Scientist: How does a nanobody grip a surface where greasy side chains sit beside a cluster of acids? The target is a HicB-like antitoxin domain-containing protein from Brachyspira.

Target sequence: MKKNIETFVANIYKVKSGYNSTFYDFDGCVSAGKTLEETVNNSKVALQMHIDGMIEDGEKIPKASSLEKIIKETEDEPITRMLIEVKVSREKKKRIDITLDESLLKTIDNLSPNRSEFISLAAKNYISSYYK

Starting nanobody: AVQLQASGGGFVQPGGSLRLSCAASGFTFSSYYMGWFRQAPGKEREFVSNISRTGMSTYYADSVKGRFTISRDNSKNTVYLQMNSLRAEDTATYYCAKTYGAFVGSADRGVDYWGQGTQVTVSS

Structure prediction before any mutation:
Amino acid sequence: MKKNIETFVANIYKVKSGYNSTFYDFDGCVSAGKTLEETVNNSKVALQMHIDGMIEDGEKIPKASSLEKIIKETEDEPITRMLIEVKVSREKKKRIDITLDESLLKTIDNLSPNRSEFISLAAKNYISSYYK
Amino acid sequence: AVQLQASGGGFVQPGGSLRLSCAASGFTFSSYYMGWFRQAPGKEREFVSNISRTGMSTYYADSVKGRFTISRDNSKNTVYLQMNSLRAEDTATYYCAKTYGAFVGSADRGVDYWGQGTQVTVSS
Repeated sequence: MKKNIETFVANIYKVKSGYNSTFYDFDGCVSAGKTLEETVNNSKVALQMHIDGMIEDGEKIPKASSLEKIIKETEDEPITRMLIEVKVSREKKKRIDITLDESLLKTIDNLSPNRSEFISLAAKNYISSYYK
Repeated sequence: AVQLQASGGGFVQPGGSLRLSCAASGFTFSSYYMGWFRQAPGKEREFVSNISRTGMSTYYADSVKGRFTISRDNSKNTVYLQMNSLRAEDTATYYCAKTYGAFVGSADRGVDYWGQGTQVTVSS
């Protein structure tokens, strides 16, 4: 099932210790790596985290800027540009406080590095089962 | 003035645990991503973990994934790093940082301000 896949341009720069990436459309979203492949992989992770954080905050996700605009407005020449796919959920996230059994939380933490994401998925799955 | 004070370091045997805290003041804590970095003697400062403004999104360096957990309490202006299954290679000075947004693998890019460090030493 394809849902909300969007594409943004990463500018990739060669640096002394490897490579860095930035996103024209996302101020502060950065990645680095020793190889180009590592940097591109890290840029996908960084972009996903950044977008999830913006949605958490209720911020609008910008429309991807055209390559033409990015080239025109980029002062330092990157060694390459890459199109990075990311999932964009347009549903708003809200911070809530909940209380769960200590043993359940321990199990969740062992299964997932992101407690909130795990709980959200579990709730969605339960809701789906409820309506069957 | 912006202040980031990391604490909770110390000596621990391999396999042990420590919990680091970083108390923040002088800025609106809930408006910033927070991160942990570390620097071993003679090495460059390296990325450890990053956490979103609300704490719902987190990321970890591969070397610590599954062993370290970042969290924050915006009511206390504090970010934490729970370090479990510690290894000798985790020996370093640990720094907290406020950051503009998400960052992965970058030692210095995306960091707005560095805090004071706390020393973690893992040895038998």

Colleague: It has to cover the nonpolar atoms without leaving charges stranded. Every structure here is computed, and every binding outcome is inferred from those structures, not measured. Numbering runs sequentially along each chain and follows no antibody scheme.

Scientist: Would you expect G110L, in CDR3, to loosen the starting binder's hold?

Colleague: No, the predicted hold tightens. Glycine only grazes target V30, whereas leucine rests against both V30 and N20 on the target's strands, probably filling empty space. Binder M56 loses contact with target K93, but this variant becomes the current lead.

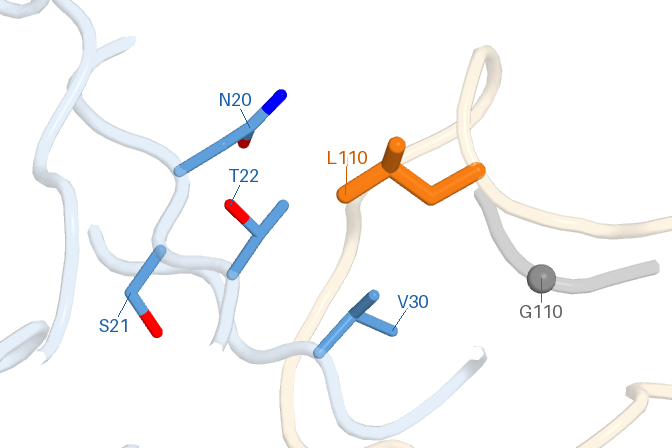
G110L near target N20, S21, T22 and V30, with the old side chain gray, the new one orange and target residues blue. These views use one predicted model apiece and draw its polar contacts as dashes; some don't hold up in repeat predictions, and the text doesn't count them.

Scientist: Does the binder attach better after N50D, in CDR2?

Colleague: No, it is predicted to attach far less well. Asparagine lies against target M49, while the aspartate variant has no reliable pose to inspect. A charge may be costly beside that nonpolar side chain.

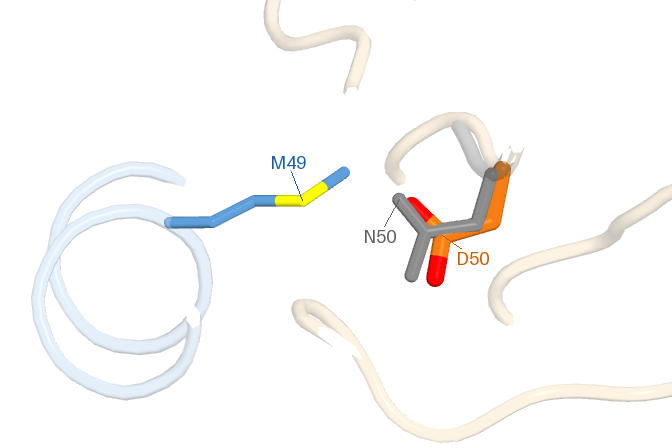
N50D laid onto the earlier design's pose, with target M49.

Scientist: Does the N50Y variant bind less well than the current lead?

Colleague: Yes, far less well in the prediction. Again, no trustworthy pose emerges. Tyrosine is neutral but much larger, so the space beside target M49 may limit size as well as charge. Binder N50 stays.

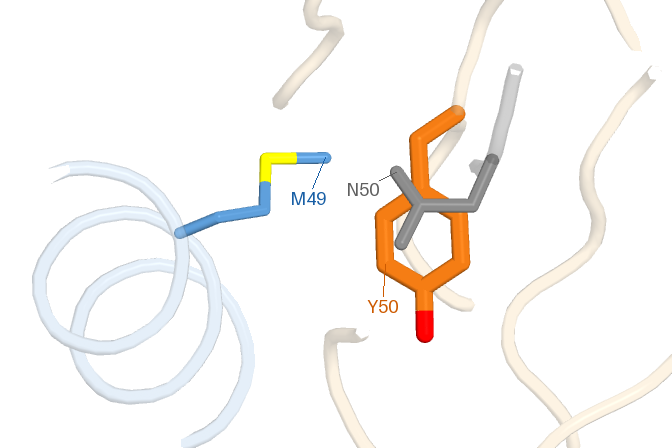
N50Y with target M49.

Scientist: Would M56H and Y59L together, both in CDR2, loosen the hold?

Colleague: No, the modelled hold tightens, and both carry forward. Histidine keeps methionine's contact with target E56, though not with N114. Leucine touches target M49 as well as V45, which tyrosine already reaches. An aliphatic side chain may suit that helix face, but neither mutation can be credited alone.

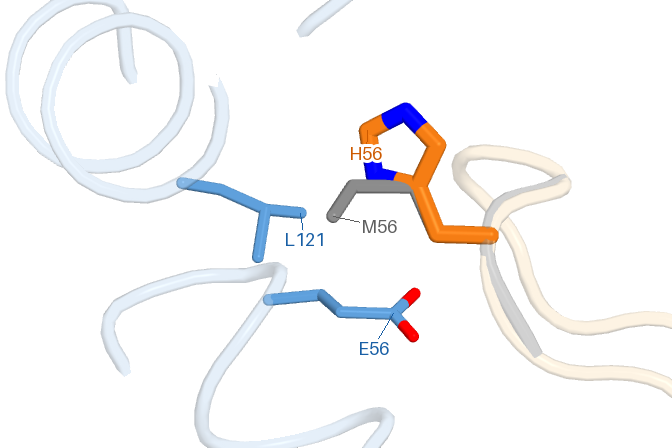
M56H with target E56 and L121, the old binder laid onto the new pose.

Scientist: Does it attach better if L59V follows?

Colleague: Yes, predicted attachment improves, making this the current lead. Valine still touches target V45 and M49. Binder V104 regains a contact with V45 that the previous mutations remove, while binder S57 loses one with M49. The shorter side chain may let the loops settle more comfortably.

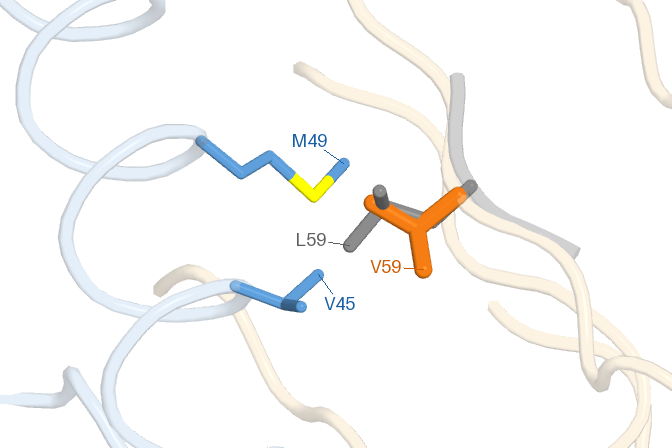
L59V with target V45 and M49.

Scientist: Does the variant with T54K in CDR2 and G101Y in CDR3 bind less well?

Colleague: Yes, computed binding is far weaker. In the current lead, threonine hydrogen-bonds to target E56 and touches P113, while glycine brushes target G28 and H50. The variant has no dependable pose, so a lost bond and crowding are only possibilities, and the blame cannot be divided.

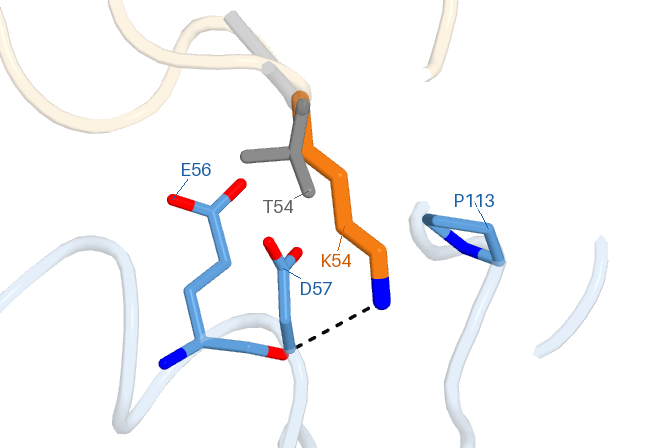
T54K with target E56, D57 and P113.

Scientist: Would you expect S52M with H56K, in CDR2, to loosen the hold?

Colleague: Yes, the predicted hold is much looser. Lysine forms salt bridges with target E56 and E117, both already contacted by histidine. Methionine lies against target D52 and G53, but serine's hydrogen bond to E56 disappears, as do both from binder S57. The new salt bridges apparently cannot make up for that network.

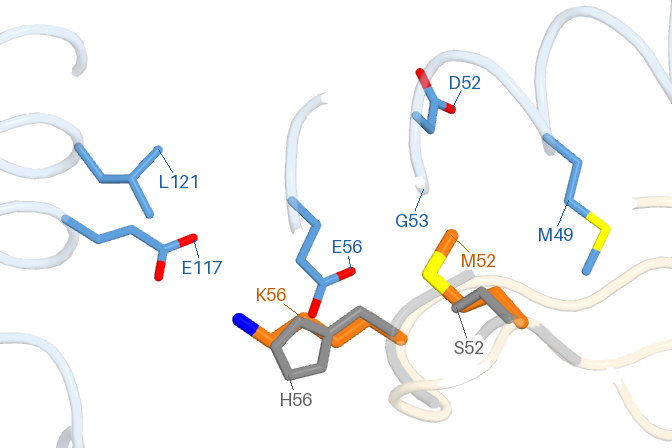
H56K and S52M with target M49, D52, G53, E56, E117 and L121.

Scientist: Does the binder attach better after R53Y, in the same loop?

Colleague: No, modelled attachment is far poorer. Arginine pairs with the target acids D57 and E59, whereas neutral tyrosine merely leans on D57. Binder S57 also loses its hydrogen bonds to target E56, and binder T54 its packing there, suggesting that arginine helps position the loop.

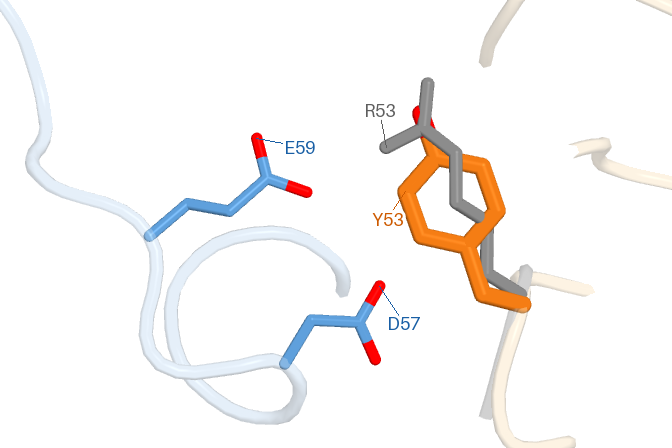
R53Y with target D57 and E59, the old binder laid onto the new pose.

Scientist: Does the variant with Y100K and F103V, in CDR3, bind less well?

Colleague: No, it is predicted to bind better and becomes the current lead. Tyrosine only rests against target D27, while lysine adds a salt bridge to it and reaches G28. Valine preserves phenylalanine's contact with target V30. Charge pairing is a plausible reason, though no variant isolates it.

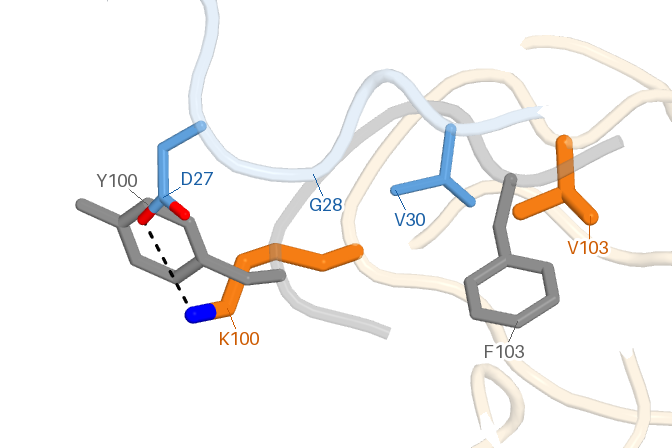
Y100K and F103V with target D27, G28 and V30.

Scientist: Would L110V loosen the hold?

Colleague: No, the expected hold is about the same. Valine keeps target V30 but gives up N20, and binder V103 loses its V30 contact too. That packing seems to have some slack. The current lead keeps leucine.

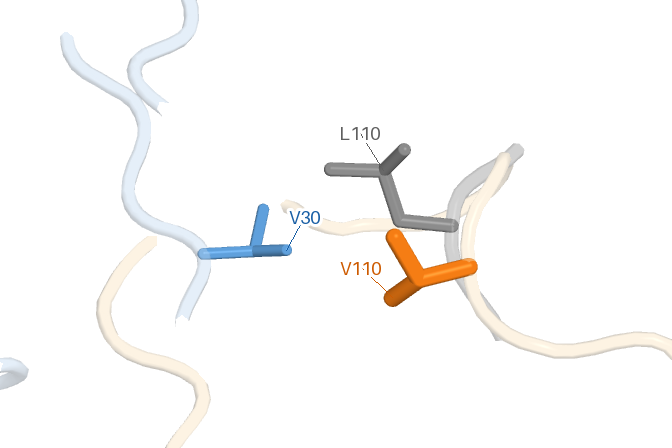
L110V with target V30, the old binder laid onto the new pose.

Scientist: Does it attach better after S57L, in CDR2?

Colleague: No, predicted attachment is about as before, so serine stays. Leucine trades serine's hydrogen bonds to target E56 for packing against target M49 and D52. Binder S52 also loses its bond to E56, while binder H56 gains one. The gains may offset the losses.

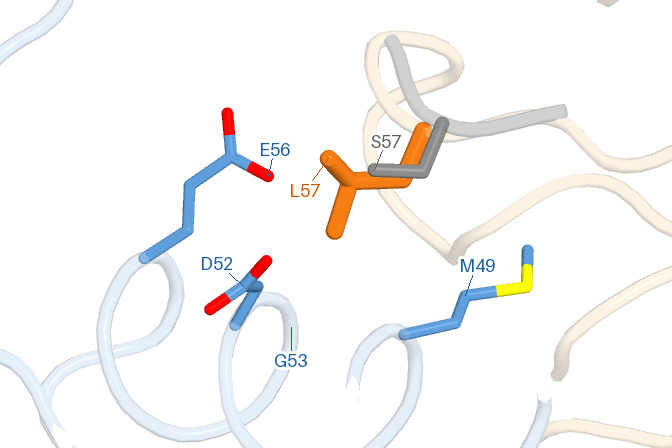
S57L with target M49, D52, G53 and E56.

Scientist: Does the I51L variant bind less well than the current lead?

Colleague: No, about as well in the prediction. Either side chain at this CDR2 position scarcely reaches target M49, so the swap probably changes little at the interface. Isoleucine is retained.

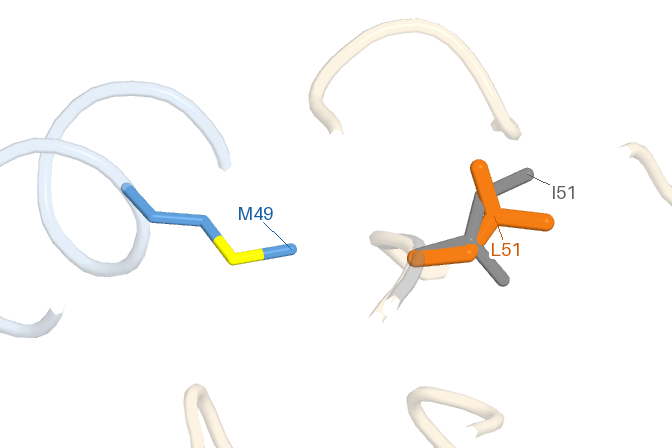
I51L with target M49, the old binder laid onto the new pose.

Scientist: Would you expect G101D to loosen the hold?

Colleague: Yes, the computed hold loosens greatly. In the current lead, this glycine makes a backbone hydrogen bond with target G28. Aspartate instead presses against target G28 and H50, while binder A102 loses its bond to H50 and binder R53 its salt bridge to target E59. There may be little room for a side chain, especially an acid near target D27.

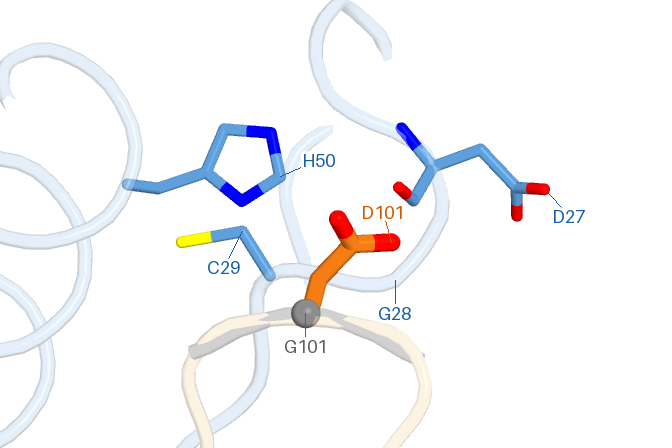
G101D with target D27, G28, C29 and H50, the old binder laid onto the new pose.

Scientist: Does the binder attach better with N50H and R53Y together?

Colleague: No, it is predicted to attach far less well. Histidine maintains the contact with target M49, but the salt bridges to target D57 and E59 vanish, along with the one from binder K100 to target D27. R53Y is already very costly alone, so histidine's effect is unclear.

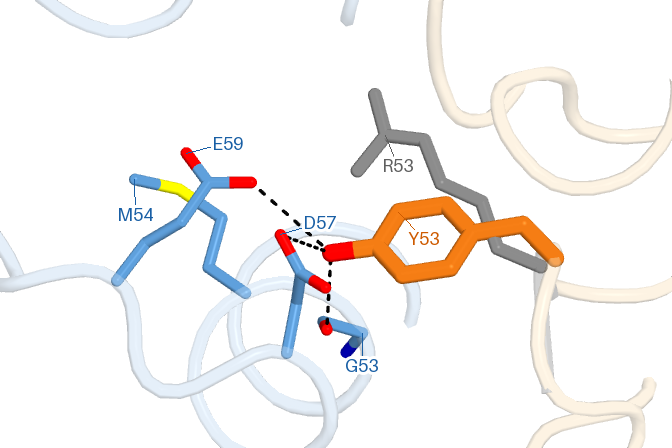
R53Y with target G53, M54, D57 and E59, the old binder laid onto the new pose.

Scientist: Does the S52D variant bind less well?

Colleague: Yes, modelled binding is weaker. A hydroxyl bonded to target E56 gives way to a negative charge beside that acid, which probably repels it. Binder S57 gains contact with target M49 but loses both its bonds to E56.

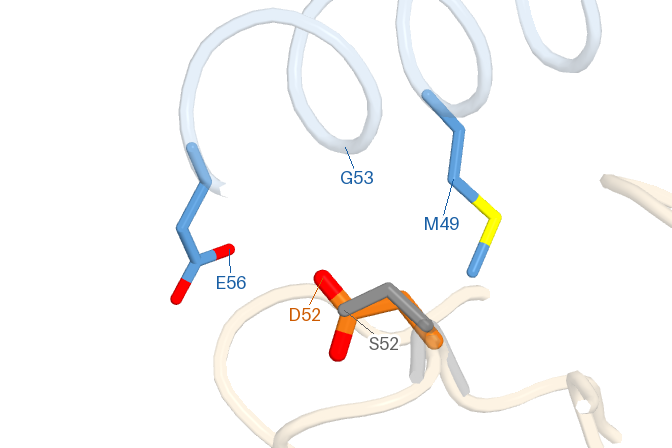
S52D with target M49, G53 and E56.

Scientist: Would R53Y paired with V103Y loosen the hold?

Colleague: Yes, the predicted hold is far looser. Binder Y103 touches target V30 as valine does, but binder Y53 again replaces two salt bridges with packing on target D57. Binder S57 also loses its backbone bond to target E56. Losing arginine could account for the result, leaving V103Y hard to judge.

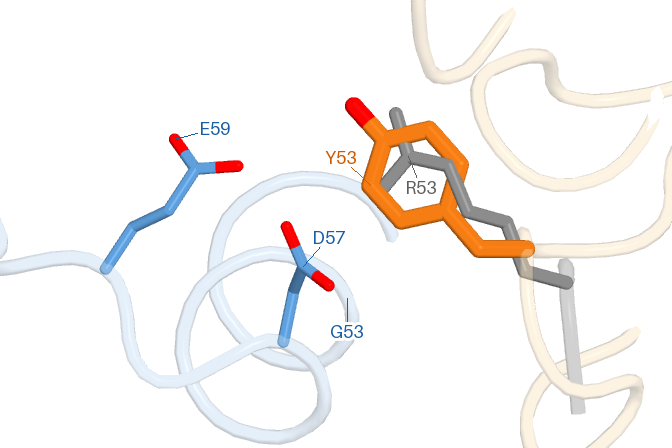
R53Y with target G53, D57 and E59.

Scientist: Does it attach better after T58V, in CDR2?

Colleague: No, computed attachment is much as before, and threonine stays. The two side chains are similar in shape and only skim target M49, so the hydroxyl seems to contribute little.

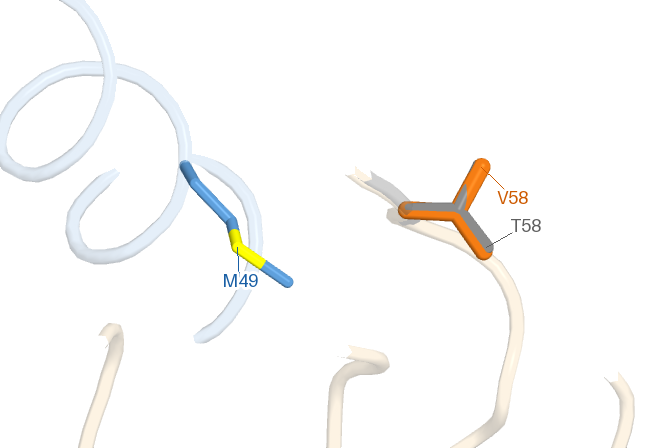
T58V with target M49, the old binder laid onto the new pose.

Scientist: Which design comes out best overall?

Colleague: The one carrying M56H, Y59V, Y100K, F103V and G110L. It is predicted to bind far better than the start, with a confidently modelled interface.

Its sequence: AVQLQASGGGFVQPGGSLRLSCAASGFTFSSYYMGWFRQAPGKEREFVSNISRTGHSTVYADSVKGRFTISRDNSKNTVYLQMNSLRAEDTATYYCAKTKGAVVGSADRLVDYWGQGTQVTVSS

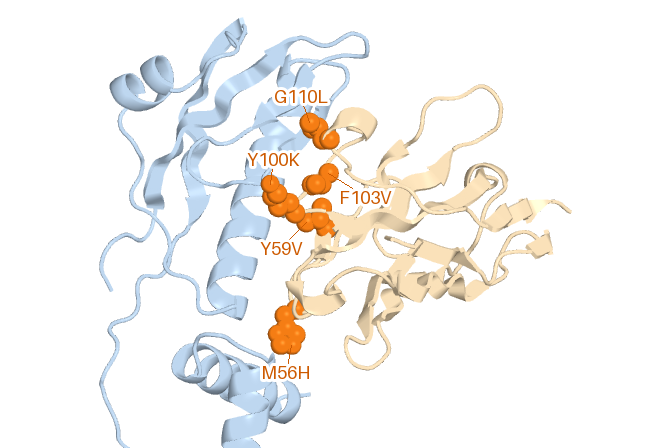
The whole final complex, with the target pale blue, the binder pale orange and side chains that differ from the start as orange spheres.

Scientist: So what does this target want from a binder?

Colleague: The predictions favor positive charges facing its acids: binder R53 at target D57 and E59, and probably binder K100 at target D27. Around target E56 they favor small, neutral hydrogen-bond donors, supplied by binder S52, T54 and S57, although leucine is tolerated at 57.

In CDR3, they favor a close backbone fit, with binder G101, A102 and V104 bonding to target G28, V30 and A32. The nonpolar patches suit aliphatic side chains: valine at binder 59 against target V45 and M49, and leucine or valine at binder 110 against target V30. Binder Y33 and N50 also cover M49, while conservative swaps at binder 51 and 58 matter little.

On the binder, the predictions argue against aspartate at 50, 52 or 101, tyrosine at 50 or 53, and probably added bulk at 52 or 101.